Side-chain preferences of a nanobody against a Natronobacterium DUF7344 protein

The target is a DUF7344 domain-containing protein from Natronobacterium, and the sequence studied may represent a single domain of it. Its site combines a largely helical surface, where small and hydrophobic residues lie among acidic ones, with a loop at the C-terminal tail.

Target sequence: MCNDAIEFDTLLDLCRHVRRRVVLGVFIDRSESTTVTALAEAVVEHDCDASATPRTGRTNATIALSHRHLPKLDSAGLLEYDSTNHLVTPTSTFDRWKPQIGAIVEADPELETPIDL

Starting nanobody sequence: QVQLQESGGGLVQAGGSLRLSCAASGRTSIIGLTGWFRQAPGKEREFVAAIGAKSGSFKYVDSVKGRFTISRDNSKNTVYLEMNSLKPEDTAVYYCGAVFLFPRKVSDPEKYAYWGQGTQVTVSS

Co-folded model of the target and the binder:
Amino acid sequence: MCNDAIEFDTLLDLCRHVRRRVVLGVFIDRSESTTVTALAEAVVEHDCDASATPRTGRTNATIALSHRHLPKLDSAGLLEYDSTNHLVTPTSTFDRWKPQIGAIVEADPELETPIDL
Amino acid sequence: QVQLQESGGGLVQAGGSLRLSCAASGRTSIIGLTGWFRQAPGKEREFVAAIGAKSGSFKYVDSVKGRFTISRDNSKNTVYLEMNSLKPEDTAVYYCGAVFLFPRKVSDPEKYAYWGQGTQVTVSS
Repeated sequence: MCNDAIEFDTLLDLCRHVRRRVVLGVFIDRSESTTVTALAEAVVEHDCDASATPRTGRTNATIALSHRHLPKLDSAGLLEYDSTNHLVTPTSTFDRWKPQIGAIVEADPELETPIDL
Repeated sequence: QVQLQESGGGLVQAGGSLRLSCAASGRTSIIGLTGWFRQAPGKEREFVAAIGAKSGSFKYVDSVKGRFTISRDNSKNTVYLEMNSLKPEDTAVYYCGAVFLFPRKVSDPEKYAYWGQGTQVTVSS
């Protein structure tokens, strides 16, 4: 197994949760470091749960990202999660798998929400 | 990694028609949504229409409904804005924008990651 590579099956496992697919999709649109707060906003935007207030949704997303999803993506080497500065940065491994990540995320019909003004 | 180029603008009399094109190049597979915006002098960039790259879902601002049609040709990586029954108030620079993840509010220009340079549309009375 290569030191900096992940297996495709590992990539698929990382993509099994909708919140992780949203995070990965953010980095398809941009390659620079992004704050946990900005990622939580993206997660809330793609969460169709209308019963949660925006503030509650952001808090829940931040907790799930910080404690579950970002550590998992970091441990796999796909993203670098700086929990001290609350920053997330895509790695060279992300760049290598970017075409496959894009294909997986774009196939998700749950991320194509109804167009709203 | 995505470049957008608008074309088809020009000068037209009120009641006339124009078709704008937004040609995408580069890594076009990462385009999920394309939107048209316009900006008149002294005004903020405002939403006109958007179309999804896969579903073909579309939305228009009320002021252009029935007059403008957005469409796409994925074989040419191009999104069109057919503008009919043009009015002087349609005068603006028209921009296309693109983004991978669908924003909740397609009218928010800050949610678009890629932009073209714009094409001028001038409607004389």

Residues are numbered sequentially along each chain, without an antibody numbering scheme. The target's helical surface includes G25, I28, D29, E45, H46, G102 and E106, and its tail runs from E112 to L117. All structures and binding outcomes described here come from computation, and none has been measured. Each mutant is made from, and compared with, the working design, which is the best design so far and initially the starting nanobody.

1. K59M+F100M alters CDR2 and CDR3 together. Binder K59 rests on target I115 and L117, while F100 lies against target G25, I28, G102, V105 and E106 and hydrogen-bonds through its backbone to D29. Set against the working design, this mutant is predicted to be a far weaker binder, and it is dropped. No reliable bound structure emerges. Losing the broad aromatic ring is a plausible cause, but the effects of the two edits cannot be separated.

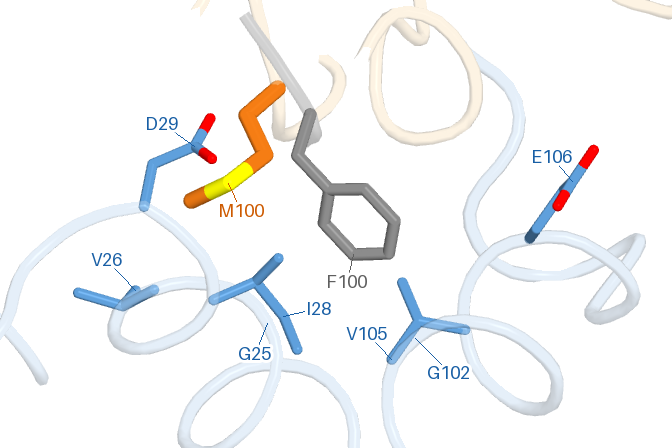
F100M among target G25, I28, G102, V105 and E106, with the old side chain gray, the new one orange and target residues blue. Here and below, any dashes link polar atoms that lie close in one sampled model; the text goes by what most predictions agree on, which may be fewer bonds.

2. G52E+L101R introduces two charged residues. G52 in CDR2 has no persistent target contact, whereas L101 in CDR3 touches target G25, V26 and H46 and makes a backbone hydrogen bond to D29. If we introduce this pair, the prediction is much looser binding, so neither edit is kept. The mutant cannot be placed with confidence. Burying arginine at a mostly nonpolar patch may be costly, although the new glutamate could also disfavor an acidic target.

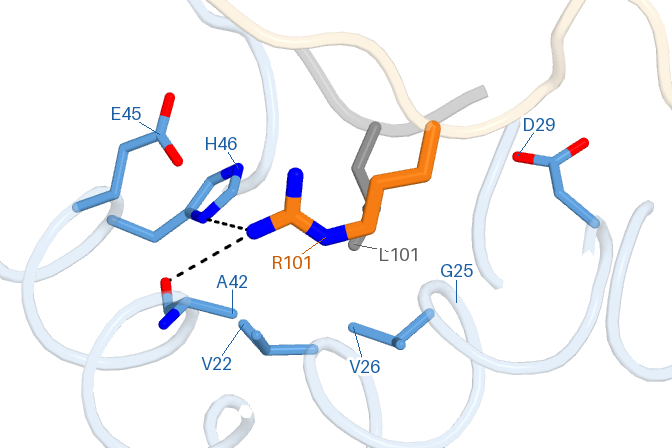
L101R beside target V22, G25, V26, D29 and H46.

3. A113H enlarges a CDR3 alanine that sits against target D29. Computed against the working design, the outcome is strongly negative for binding, and alanine stays. There is no dependable structure to inspect, but a reasonable inference is that a space suited to a methyl group cannot accept an imidazole ring.

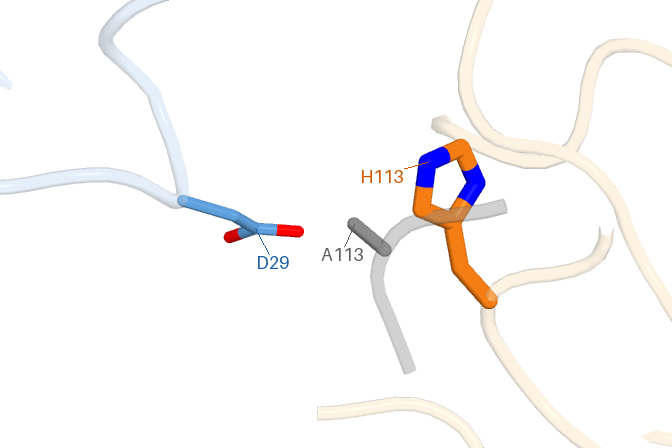
A113H next to target D29.

4. S55K+R104Y replaces a CDR2 serine that hydrogen-bonds to target E112 and a CDR3 arginine that lies against target E45. Relative to the working design, the mutant is a weaker predicted binder and is set aside. Its position on the target is uncertain. Either the loss of the serine's bond or the removal of positive charge near the target glutamate E45 might be responsible.

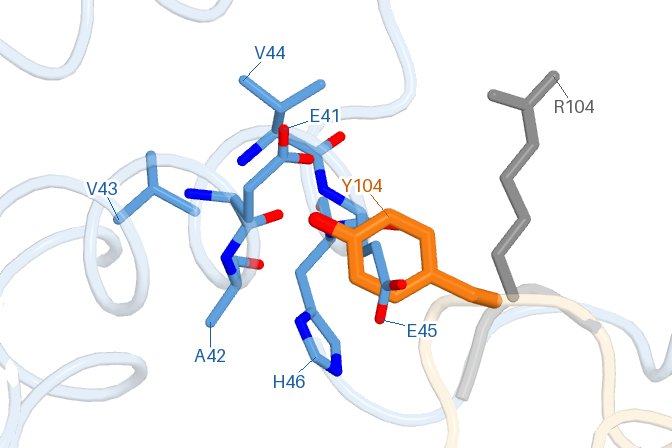
R104Y, overlaid on the earlier design's pose, near target E41, E45 and H46.

5. F102P changes a CDR3 residue that contacts target E112 and I115 and hydrogen-bonds through its backbone to H46. With this edit we see tighter modelled binding, and the mutant becomes the working design. P102 gives up the ring's packing, but its backbone bonds to target T113 as well as H46. Binder K54 trades its salt bridge with target E106 for a bond to that residue's backbone and contact with E112. At target D29, binder Y114 gains a hydrogen bond while L101 loses its backbone bond. Proline restricts the backbone and may hold CDR3 in a favorable shape.

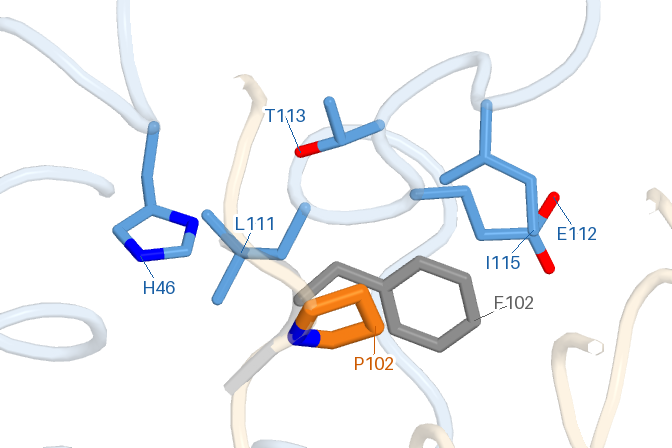
F102P with target H46, E112, T113 and I115.

6. F58T shrinks a CDR2 residue that only grazes target I115. The computed outcome is essentially flat for binding, so the working design keeps F58. Threonine makes no lasting contact with the target, which suggests that this position is peripheral and its ring contributes little to the interface.

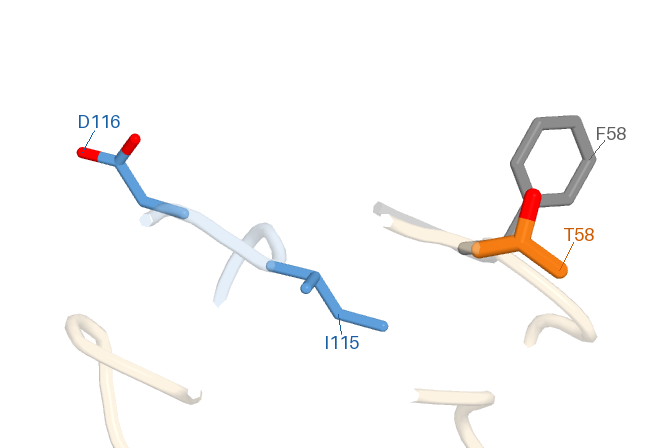
F58T near target I115 and D116.

7. Y114H exchanges a CDR3 tyrosine that both leans on and hydrogen-bonds to target D29. Set against the working design, the mutant is predicted to be a stronger binder, and the edit is carried forward alongside F102P. H114 retains the hydrogen bond, though not the packing in this structure. A smaller polar ring may fit more easily beside the carboxylate, but the contacts alone do not explain the gain.

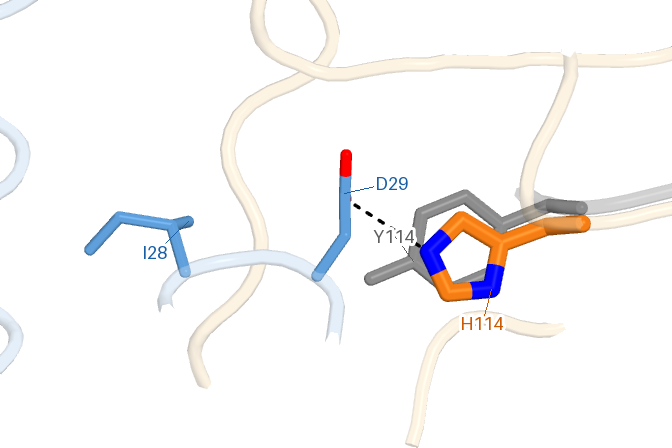
Y114H beside target I28 and D29.

8. L101Y substitutes the CDR3 leucine, which now nestles against target V22, G25, V26 and H46. If we make this edit, much looser binding is expected, and the working design is unchanged. No trustworthy complex results. Because the edit stands alone, the loss belongs to this position, where tyrosine is probably too bulky, or too polar at its tip, for the space that leucine fills.

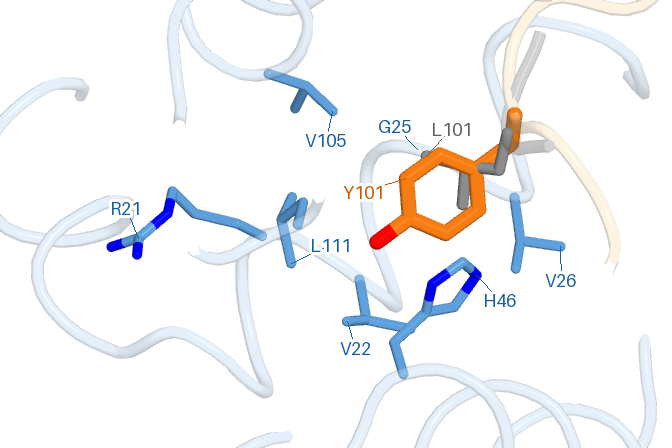
L101Y among target V22, G25, V26 and H46.

9. I30H places a polar ring in CDR1, where the isoleucine currently touches target G102 and E106. Computed against the working design, binding is about level, and the edit is not retained. H30 lies against target I28 and K98 instead, while binder R27 picks up contact with target P99 and binder R104 with target T113. CDR1 seems able to exchange partners at little cost.

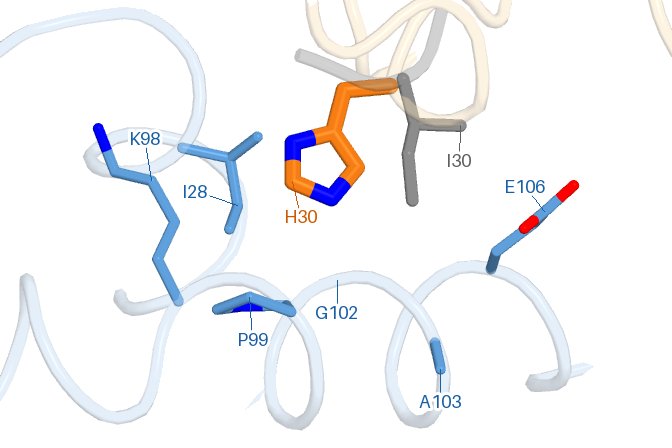
I30H with target I28, K98, G102 and E106.

10. F100Y+V106W enlarges two CDR3 residues. F100 covers target G25, I28, G102, V105 and E106, while binder V106 sits against target I115 and L117 and pairs backbone to backbone with D116. Compared with the working design, this mutant is a far weaker predicted binder and is discarded. Y100 keeps most of its packing and adds hydrogen bonds to the backbone of target G102 and E106. W106, however, has no stable contact, and binder F47 and K59 lose their packing on the tail, although K59 gains a salt bridge to target D116. Tryptophan may dislodge the tail, but a cost from tyrosine cannot be excluded.

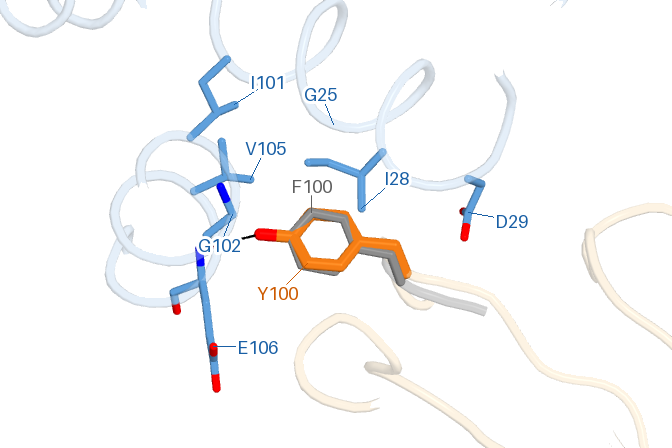
F100Y among target G25, I28, D29, G102, V105 and E106.

11. F100N puts a small amide in place of the ring spanning target G25, I28, G102, V105 and E106. On introducing it, we see much looser modelled binding, so phenylalanine remains. The mutant has no well-defined placement. Glycines leave a shallow hollow on a helix that a flat hydrophobic ring can fill, and asparagine is probably too short and polar to do the same.

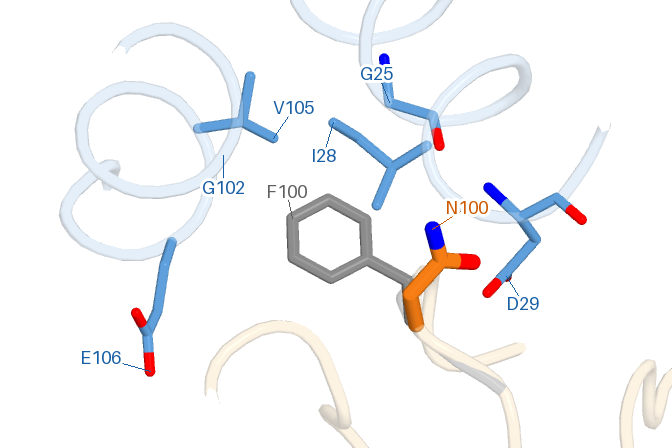
F100N, overlaid on the earlier design's pose, with target G25, I28, G102 and V105.

12. I30N makes the CDR1 residue that contacts target G102 and E106 smaller and polar. The computed outcome against the working design is roughly neutral for binding, and isoleucine is kept. N30 settles against target I28. Together with I30H, this suggests that the position does not need a hydrophobic side chain.

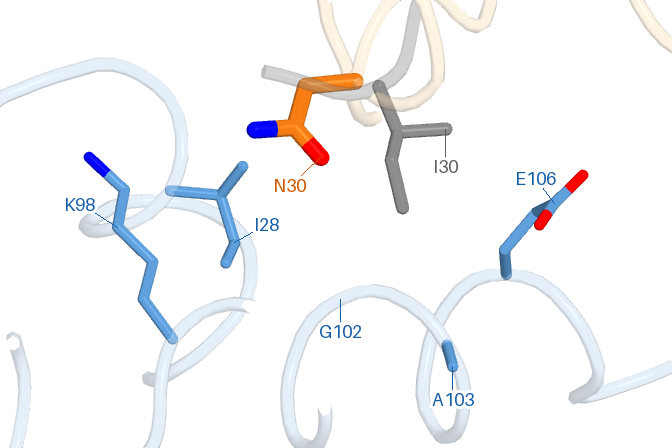
I30N near target I28, K98, G102 and E106.

13. G52L+V106I adds aliphatic bulk facing the tail. G52 in CDR2 scarcely reaches target I115, while V106 in CDR3 contacts target I115 and L117 and shares a backbone hydrogen bond with D116. Set against the working design, the mutant is a stronger predicted binder, and both edits are carried forward. L52 now rests on target I115, and I106 preserves the valine's interactions. Binder K105 and S107 gain contact with target L117 as K59 loses it. Fuller hydrophobic packing around the tail is the likely reason, though neither edit can be credited alone.

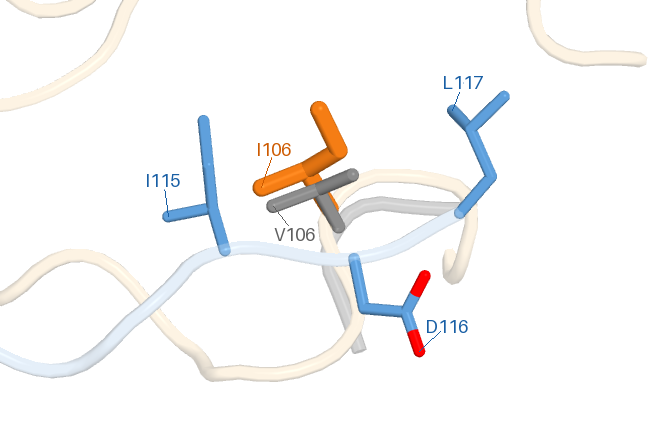
V106I alongside target I115, D116 and L117.

14. L101I moves the branch point of the CDR3 side chain that now touches target V22, G25 and H46. If we introduce this isomer, the prediction is looser binding, and the working design retains leucine. I101 touches the same residues, so its own contacts do not explain the result. Elsewhere, binder K54 loses a salt bridge with target E112. Branching nearer the backbone may subtly change how the loop sits.

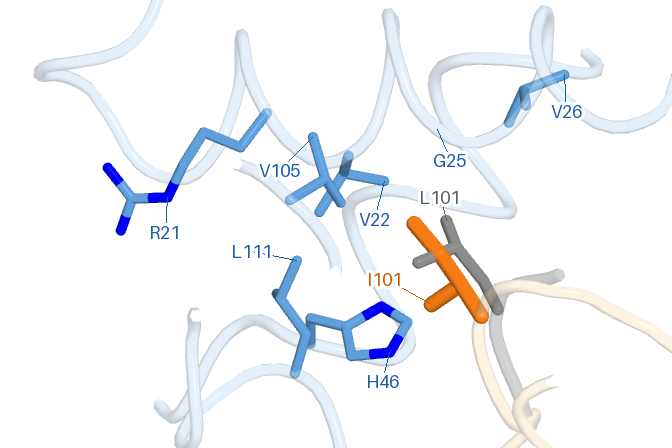
L101I beside target V22, G25, V26 and H46.

15. K105R conserves the charge of a CDR3 residue lying against target L117. Computed against the working design, binding is essentially steady, and lysine stays. R105 keeps the contact and adds a hydrogen bond to the backbone of target L117. That bond may be too exposed to competing water to bring a net benefit.

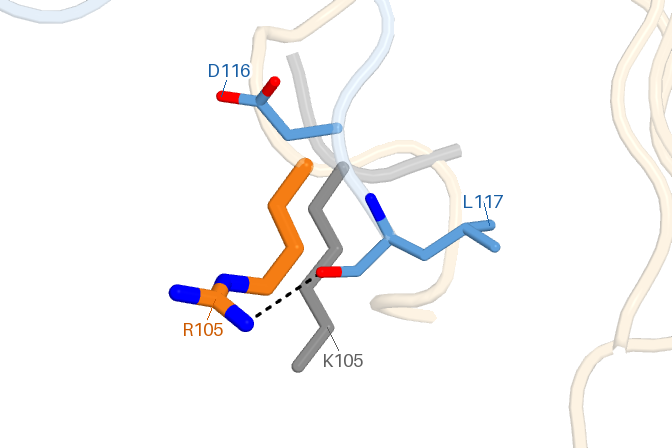
K105R next to target D116 and L117.

The best design of the series carries G52L+F102P+V106I+Y114H. It is predicted to bind far better than the starting nanobody, although confidence in its modelled interface is only moderate.

Final sequence: QVQLQESGGGLVQAGGSLRLSCAASGRTSIIGLTGWFRQAPGKEREFVAAILAKSGSFKYVDSVKGRFTISRDNSKNTVYLEMNSLKPEDTAVYYCGAVFLPPRKISDPEKYAHWGQGTQVTVSS

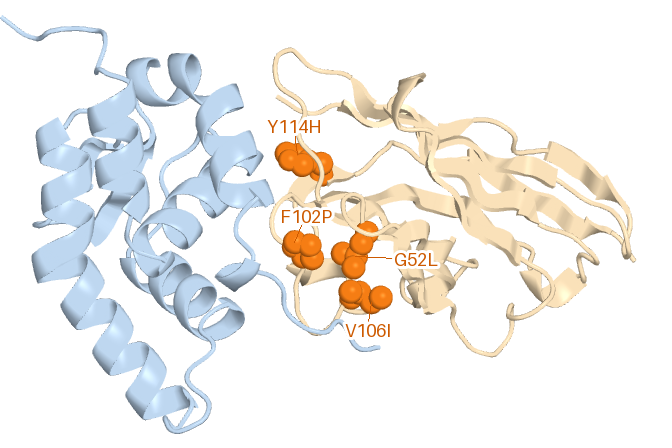
The whole final complex, with the target pale blue, the binder pale orange and side chains that differ from the start as orange spheres.

The predictions favor a binder whose CDR3 engages both the helices and the tail. On the helices, they favor phenylalanine at binder position 100, over target G25 and G102, and leucine at 101, against target V22 and H46. At the tail, they favor medium-sized aliphatic residues, binder L52 and I106 together, with backbone pairing to target D116 and framework F47 against target L117. Proline is preferred to phenylalanine at binder position 102, perhaps for loop shape, since its direct contacts do not persist in the final model. Beside target D29, the favored binder residues are a small A113 and a hydrogen-bonding H114, while binder K54, R104 and K111 supply positive charge near target E112 and E45.

Binder positions 30, 58 and 105 tolerate the edits tested without predicted gain. The predictions argue against a small polar residue at 100, tyrosine or isoleucine at 101, and histidine at 113. Less certainly, because the evidence comes from paired edits, they also disfavor charge at 52 or 101, tryptophan at 106, and the loss of S55 and R104 together.